Reshaping a nanobody against an FeS cluster biogenesis protein

The target is an FeS cluster biogenesis domain-containing protein from Thermoactinomycetaceae, possibly just one domain of it, and the binder is a nanobody.

Target sequence: MQVLISKEAEQAIQRKIPQESPAVLRLSATDDGCGCGATVLYEFNWDYPRPEDVQIPFYGFTLVYDPDSEVYFDPRVKIDYDPSRDSFTVHSDGQIYLMNIRL

Starting nanobody: DVQLQESGGGSVQAGGSLTLSCTASGLDYKRSVMGWYRQAPGKERELIATINGLGATAYKDSVQGRFIITRDNTGDNTKSTVTLQMNRLKPEDTAVYYCNTLNYYTGEETWGQGTRVTVSS

Folding the sequences together gives this model.
């Protein structure tokens, strides 16, 4: 999985880095556990690192995802930021995973 | 346009060492991730080592401790040379190795032509 981050999003993340903990930026996806073809729950937030995380280093922070989440994302994931709303969008060319997320 | 020049590769006995080199020109090195992929016969291409413009590295577990990726940004800030030192080579390291660049702002991706590495027992 490739992760693209706009310049505005990178700068916004750098300003929002927690002073202490948690220390990594997690992108995750889980099913709701019902097994009926139900909704995938997406998350984009600061978190603690885990041993099996895939790590993608950026300037001043590390983005992580667990291997099980990867199947729920398209191969190329984009992270954008709207400064007027102080919020992020996580998407691909084909779908939106998260919109209006504040860190 | 990013252009890649790969060099190195060849045949070596198990336990031996090889060095692959990749020079990228015309890139924004600060926003580029460079790395090495490999593809063994009949298998999918796999990412084995990456290095960003800050020098931060990541390795696939199968090569951790044996392969060393380094990056030198030179010239007018538009050239990077990435080197993969491959030590203690095993027959399962036999593959075509590809240099890759990705600009993570734009999604621009450039692939090398591929370099064959053969490790004989």
């Amino acid at each position: 999985m490739q992760v693209l981050i706009s310049k505005e999003a990178e700068q916004a993340i750098q300003r929002k880095i927690p002073q202490e903990s948690p220390a990594v930026l997690r992108l995750s996806a889980t099913d709701d556990g019902c097994g009926c073809g139900a909704t995938v729950l997406y998350e984009f937030n600061w978190d603690y690192p885990r041993p099996e995380d895939v790590q993608i280093p950026f300037y001043g922070f590390t983005l992580v995802y667990d291997p099980d989440s990867e199947v729920y994302f398209d191969p190329r994931v984009k992270i954008d930021y709207d400064p007027s709303r102080d919020s992020f969008t996580v998407h691909s060319d084909g779908q939106i995973y998260l919109m209006n997320i504040r860190l | 346009d990013v252009q890649l020049q790969e060099s190195g590769g060849g045949s070596v006995q198990a336990g031996g060492s090889l060095t692959l080199s990749c020079t990228a020109s015309g890139l924004d090195y600060k926003r580029s991730v460079m790395g090495w992929y490999r593809q063994a016969p009949g298998k999918e291409r796999e990412l084995i080592a990456t290095i960003n413009g800050l020098g931060a590295t990541a390795y696939k577990d199968s090569v951790q401790g044996r392969f060393i990726i380094t990056r030198d940004n030179t010239g007018d800030n538009t050239k990077s040379t990435v080197t993969l030192q491959m030590n203690r080579l095993k027959p399962e390291d036999t593959a075509v190795y590809y240099c890759n660049t990705l600009n993570y702002y734009t999604g621009e991706e450039t692939w090398g032509q591929g370099t064959r590495v053969t490790v004989s027992s």

The site includes the target's first strand, Q2 to I5, which leads through S6 into a helix bearing K7 and E10. It also takes in a second strand, Q55 to F58, the nearby loop residues P51, E52 and Y59, and the strand residue R76.

Nothing here is measured at the bench: structures and outcomes alike are computed. Each variant is built on the best design so far, called the working design, and compared with it. Numbering runs sequentially along each chain rather than following an antibody scheme.

1. What happens when CDR3 takes L to H at position 102, Y to D at position 104 and E to Y at position 109? The modelled interaction gets much weaker, and the starting design stays. Originally, L102 rests on the target's Q2 and L4, and E109 pairs with its Q2 and R76. Y104 makes a backbone-to-backbone hydrogen bond with target I5, hydrogen-bonds to E10 and lies against E10 and F58. The variant cannot be placed reliably, and no single edit can take the blame.

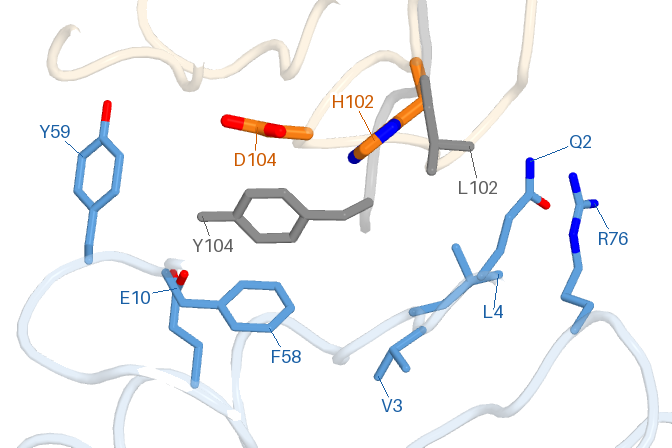
Y to D at 104 and L to H at 102 are overlaid on the earlier pose near target Q2, L4, E10 and F58, with old side chains gray, new ones orange and target residues blue. Each close-up shows one of several predicted models, with close polar atoms joined by dashes; the text counts only contacts that most of the models share.

2. How does A to P at position 56, in CDR2, fare? It is predicted to be harmless but no help, so alanine stays. Alanine sits against the target's P57, while proline only grazes P57 and F58. Its rigid ring seems tolerated without adding useful packing.

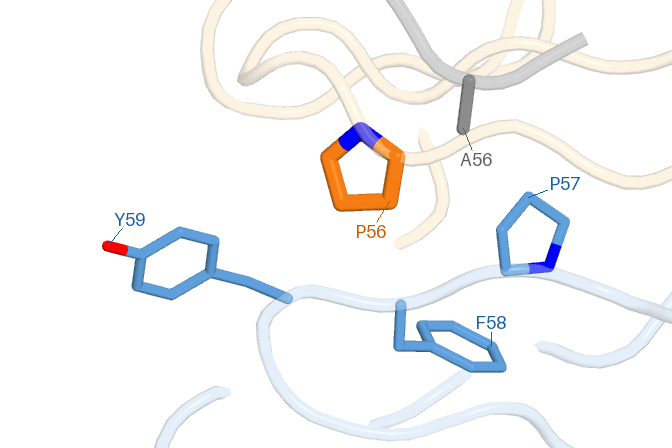
A to P at 56 is shown beside target P57, F58 and Y59.

3. What about Y to E at position 105, in CDR3? This is predicted to impair binding severely and is dropped. The tyrosine covers the target's S6, K7 and E10 and hydrogen-bonds to E10, whereas the glutamate variant finds no dependable pose. Losing the ring and bringing a negative charge toward E10 are both plausible causes.

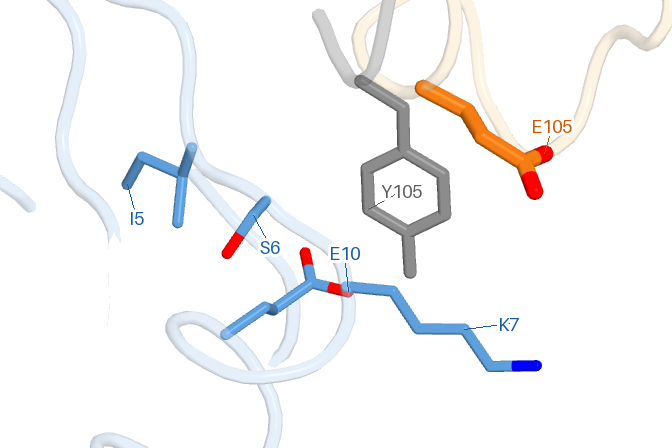
Y to E at 105 is overlaid on the earlier pose near target S6, K7 and E10.

4. What comes of combining T to V at position 50, T to A at position 57 and L to F at position 102? The variant outperforms in silico and becomes the working design. In CDR2, V50 meets the target's P57, where threonine had no lasting contact, and the binder's N52 now lies against P57 too. Binder position 57 has no steady partner either way. In CDR3, F102 keeps target Q2 and L4 and adds V3. Better nonpolar packing may outweigh a new approach between like charges, binder D61 and target E52, though the edits cannot be credited separately.

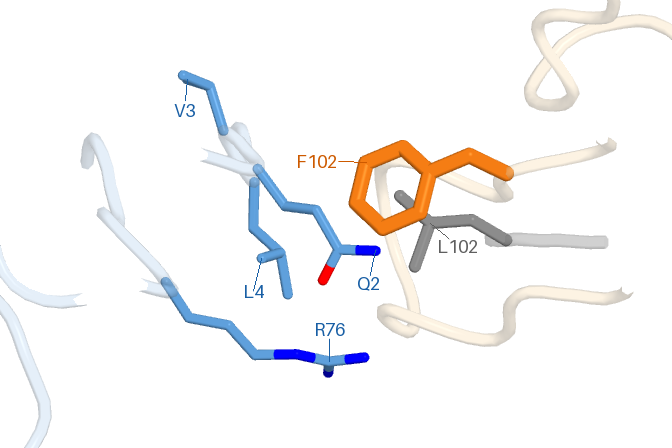
L to F at 102 is shown with target Q2, V3, L4 and R76.

5. How do K to R at position 30, L to I at position 54 and Y to R at position 105 work together? The set is computed to be unfavorable and is left behind. In CDR1, R30 loses the lysine's contact with target Y59, which I54 in CDR2 still touches. R105 lies along target S6 and K7, hydrogen-bonds to the I5 backbone and forms a salt bridge with E10. Attractive new polar contacts evidently do not guarantee a better design.

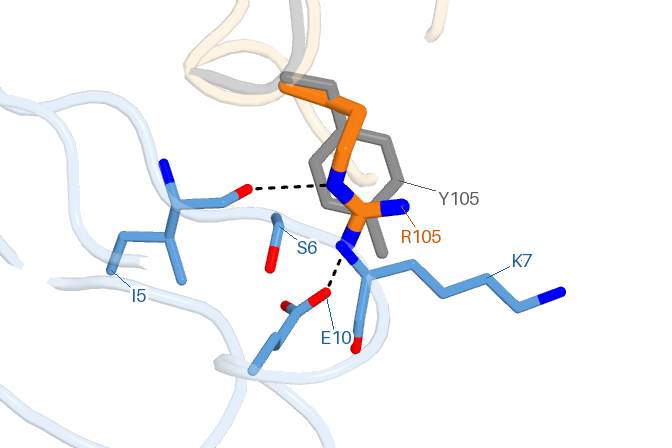
Y to R at 105 appears with target I5, S6, K7 and E10.

6. What does Y in place of R at position 31, in CDR1, do? The modelled interaction gets weaker, so arginine stays. Either residue only brushes the target's E10, and the binder's Y104 and Y105 even gain packing on target I5. The contacts do not explain the decline, though losing a positive charge near E10 might.

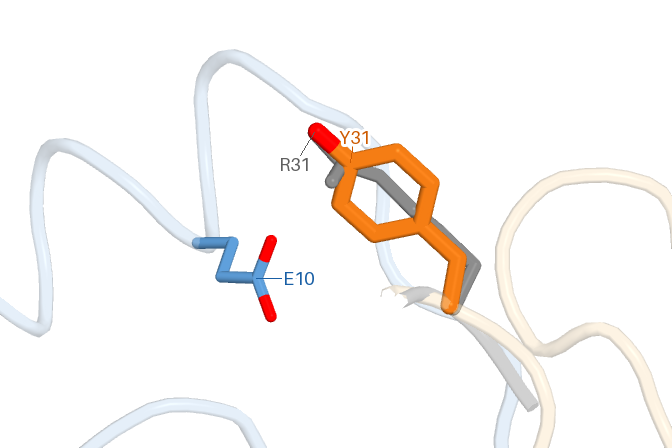
R to Y at 31 is shown near target E10.

7. Does F to S at position 102 change things? It is predicted to be harmful and is not kept. Phenylalanine spans the target's Q2, V3 and L4, while serine offers just a hydrogen bond to Q2. That glutamine also gains a bond to the binder's G107 backbone and loses its bond to E109. A small polar group appears to be a poor substitute for broad coverage of this strand.

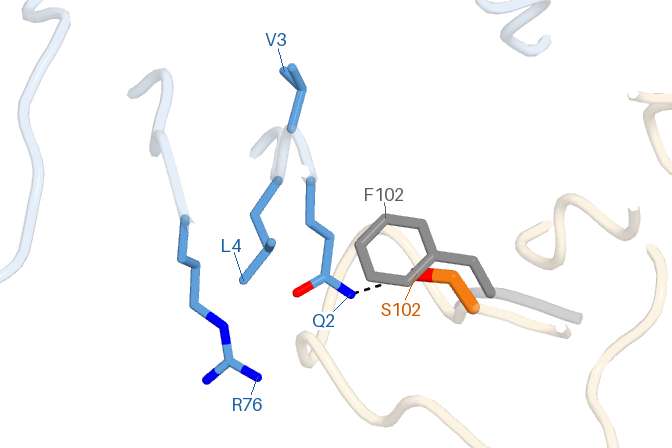
F to S at 102 is drawn with target Q2, V3, L4 and R76.

8. And N to Y at position 52, in CDR2? The variant underperforms badly in silico, and asparagine remains. N52 touches the target's P57 and hydrogen-bonds to the backbone of F58. Tyrosine reaches I56 and P57 but gives up that bond, while binder V50 leaves P57 and binder A58 leaves target Q55. The larger ring probably pushes this face away from the strand, and separating binder D61 from target E52 does not compensate.

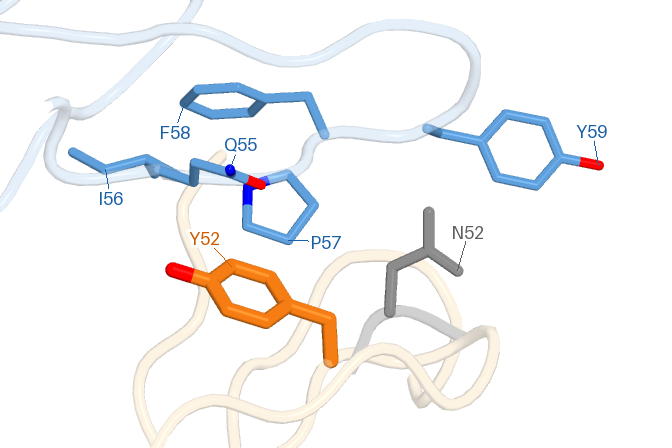
N to Y at 52 is shown along target Q55 to Y59.

9. What follows from Y to M at position 104? The edit is computed to be strongly unfavorable and is discarded. No trustworthy pose emerges to show new contacts. Methionine is hydrophobic, but it lacks the ring and hydroxyl that likely suit tyrosine to the target's F58 and E10.

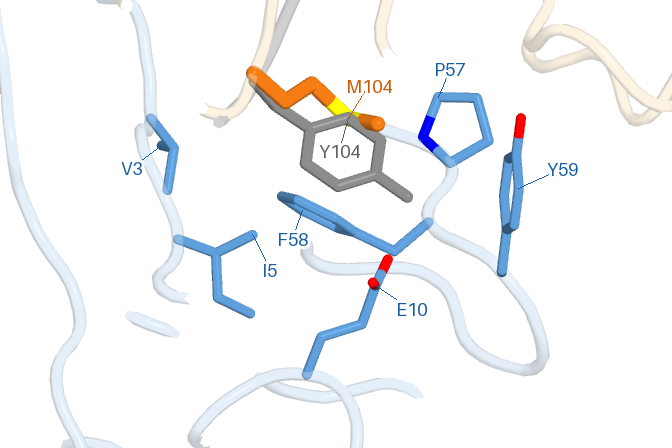
Y to M at 104 is overlaid on the earlier pose near target I5, E10 and F58.

10. How does S to T at position 32, in CDR1, turn out? It is predicted to improve binding and joins the working design. Neither residue holds a steady contact with the target, so the contacts offer no explanation. Threonine's branched side chain might help settle the loop.

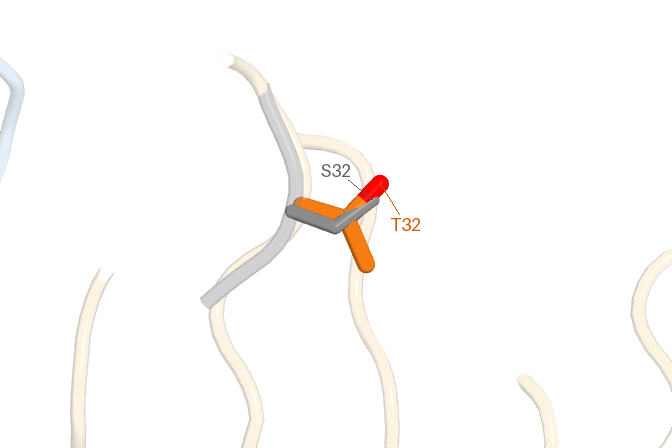
S to T at 32 is shown with no target residue close enough to draw.

11. What about A to V at position 56? The modelled interaction is essentially unchanged, and alanine is retained. Valine turns a glancing touch on the target's P57 into fuller packing. Taken with the proline result, this suggests that the position accepts several small nonpolar residues without rewarding extra contact.

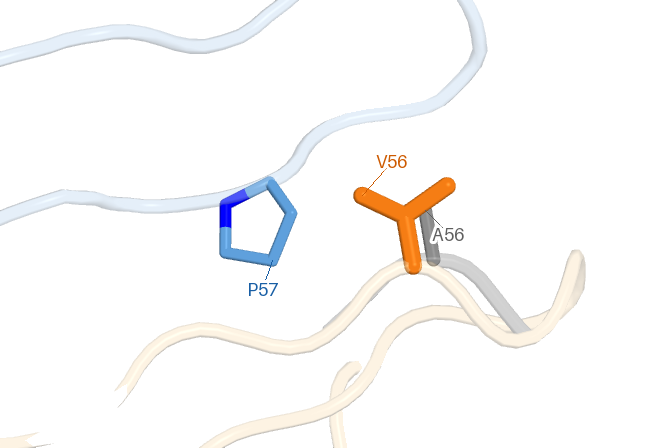
A to V at 56 appears beside target P57.

12. How does R to Y at position 31 fare now that T32 is next door? It underperforms in silico again and is set aside. This time arginine starts out against the target's E10, forming a salt bridge, while tyrosine merely skims target Y59. The binder's Y104 and Y105 again gain contact with target I5, apparently too little to repay the lost charge pair.

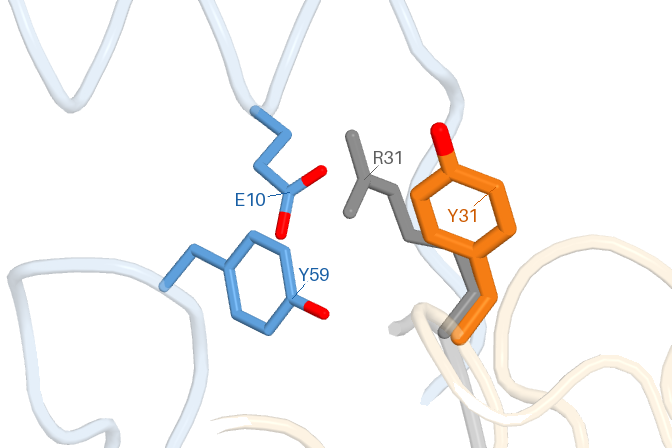
R to Y at 31 is shown with target E10 and Y59.

13. What is the effect of L to F at position 54, in CDR2? It is predicted to be helpful and is carried forward. Both side chains lean on the target's Y59, so the partner is unchanged. A flat aromatic ring may simply match that tyrosine better than a branched chain does.

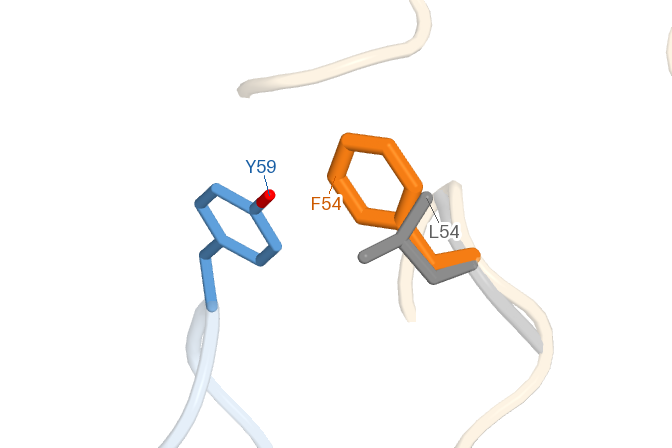
L to F at 54 is drawn next to target Y59.

14. Where does V to L at position 33, in CDR1, lead? The modelled interaction gets stronger, and the working design takes the leucine. Valine grazes only the target's P57, while leucine lightly reaches I56, P57 and F58. The binder's N52 meanwhile stops packing against P57. The longer side chain may fill space along the strand, though such faint contacts make that tentative.

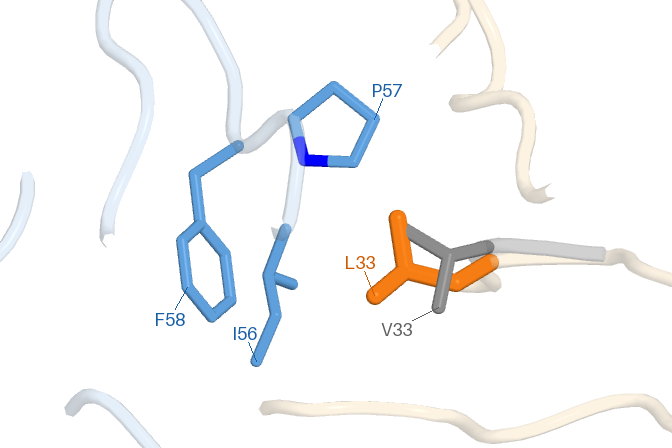
V to L at 33 is shown with target I56, P57 and F58.

15. What happens with V to T at position 50, F to L at position 54 and Y to R at position 105? Together they are predicted to impair binding greatly, and none is kept. T50 still meets the target's P57, and L54 its Y59. R105 again contacts target S6 and K7, bonds to the I5 backbone and pairs with E10. The variant undoes the favorable edit at 54, which probably accounts for some of the loss. Arginine at 105 has now appeared in two losing combinations, but never alone.

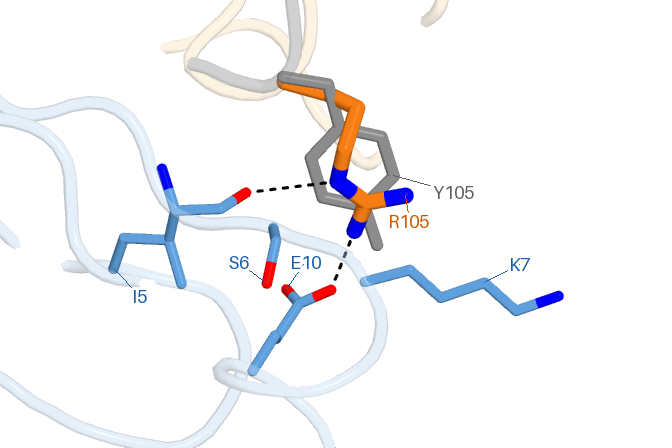
Y to R at 105 is drawn among target I5, S6, K7 and E10.

16. Does Y to F at position 59, in the binder's CDR2, matter? It is computed to be about neutral, so tyrosine stays. Neither ring makes lasting contact with the target, which is consistent with the hydroxyl contributing little here.

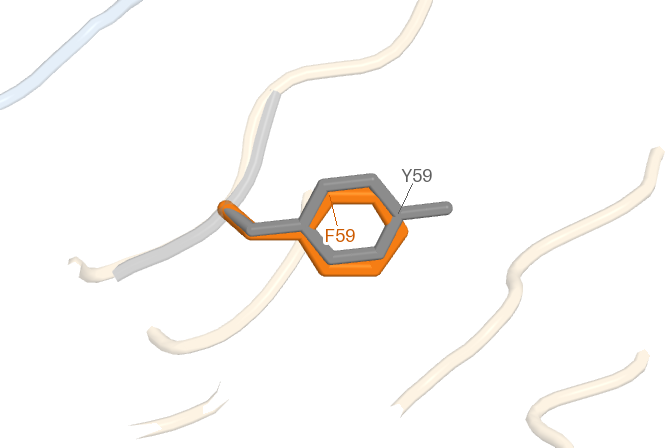
Y to F at binder position 59 appears with no target residue near enough to draw.

17. How about Y to W at position 104? The modelled interaction gets far weaker, and the edit is rejected. The variant has no convincing placement on the target. Since methionine also fails, neither hydrophobicity nor aromaticity seems sufficient: the space by target I5, E10 and F58 probably favors tyrosine's particular size and hydroxyl.

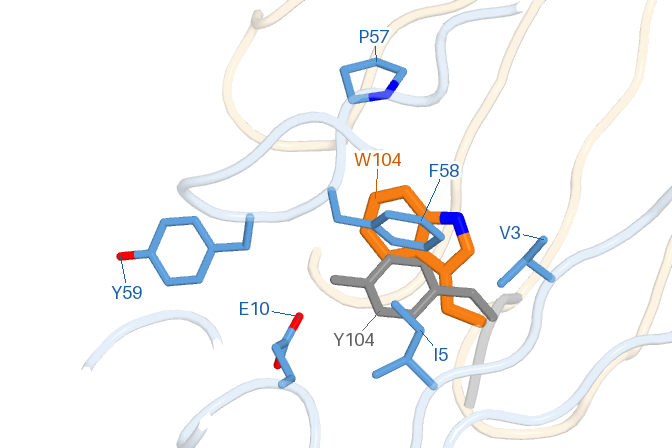
Y to W at 104 is overlaid on the earlier pose near target I5, E10 and F58.

18. What does G to Q at position 107, in CDR3, bring? It is predicted to be very harmful, so glycine stays. The glycine backbone hydrogen-bonds to the target's R76. With glutamine, the nanobody adopts a different pose in which Q107 touches target P22. The original arrangement may need glycine's small size or its unusual backbone freedom.

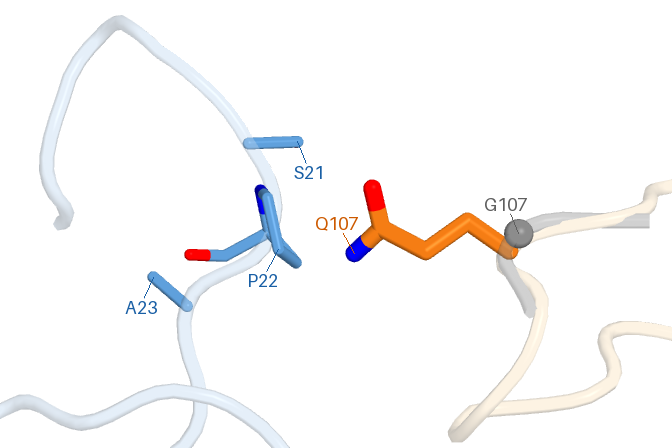
G to Q at 107 is shown near target S21, P22 and A23, with the old binder overlaid on the new pose.

The best design overall is variant 14, which far outperforms the start in silico and has a confidently predicted interface. It carries S to T at position 32, V to L at 33, T to V at 50, L to F at 54, T to A at 57 and L to F at 102.

Final nanobody: DVQLQESGGGSVQAGGSLTLSCTASGLDYKRTLMGWYRQAPGKERELIAVINGFGAAAYKDSVQGRFIITRDNTGDNTKSTVTLQMNRLKPEDTAVYYCNTFNYYTGEETWGQGTRVTVSS

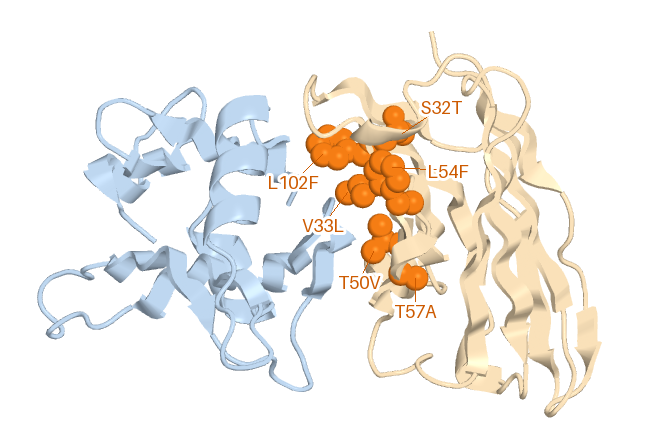
The final complex shows the target in pale blue and the binder in pale orange, with side chains that differ from the start as orange spheres.

The predictions favor a CDR3 that lays aromatic rings over the target's first strand and adjoining helix. Binder F102 covers target Q2 to L4, Y104 bonds to I5 and E10 while resting on F58, and Y105 covers S6, K7 and E10. Beside them, the binder's G107 offers its backbone to target R76, and E109 hydrogen-bonds to Q2.

Along the target's second strand and its loop, they favor mostly nonpolar partners: binder V50 on P57, A58 on Q55 and F54 on Y59, with a compact, polar N52 bonding to the backbone of P57 and F58. In CDR1 they prefer T32 and L33, despite little direct contact, and arginine over tyrosine at 31.

The edits the predictions disfavor most are methionine or tryptophan at binder position 104, glutamate at 105, a bulky ring at 52 and glutamine in place of glycine at 107. Shrinking 102 to serine also carries a cost, while the substitutions tried at 56 and 59 make little computed difference.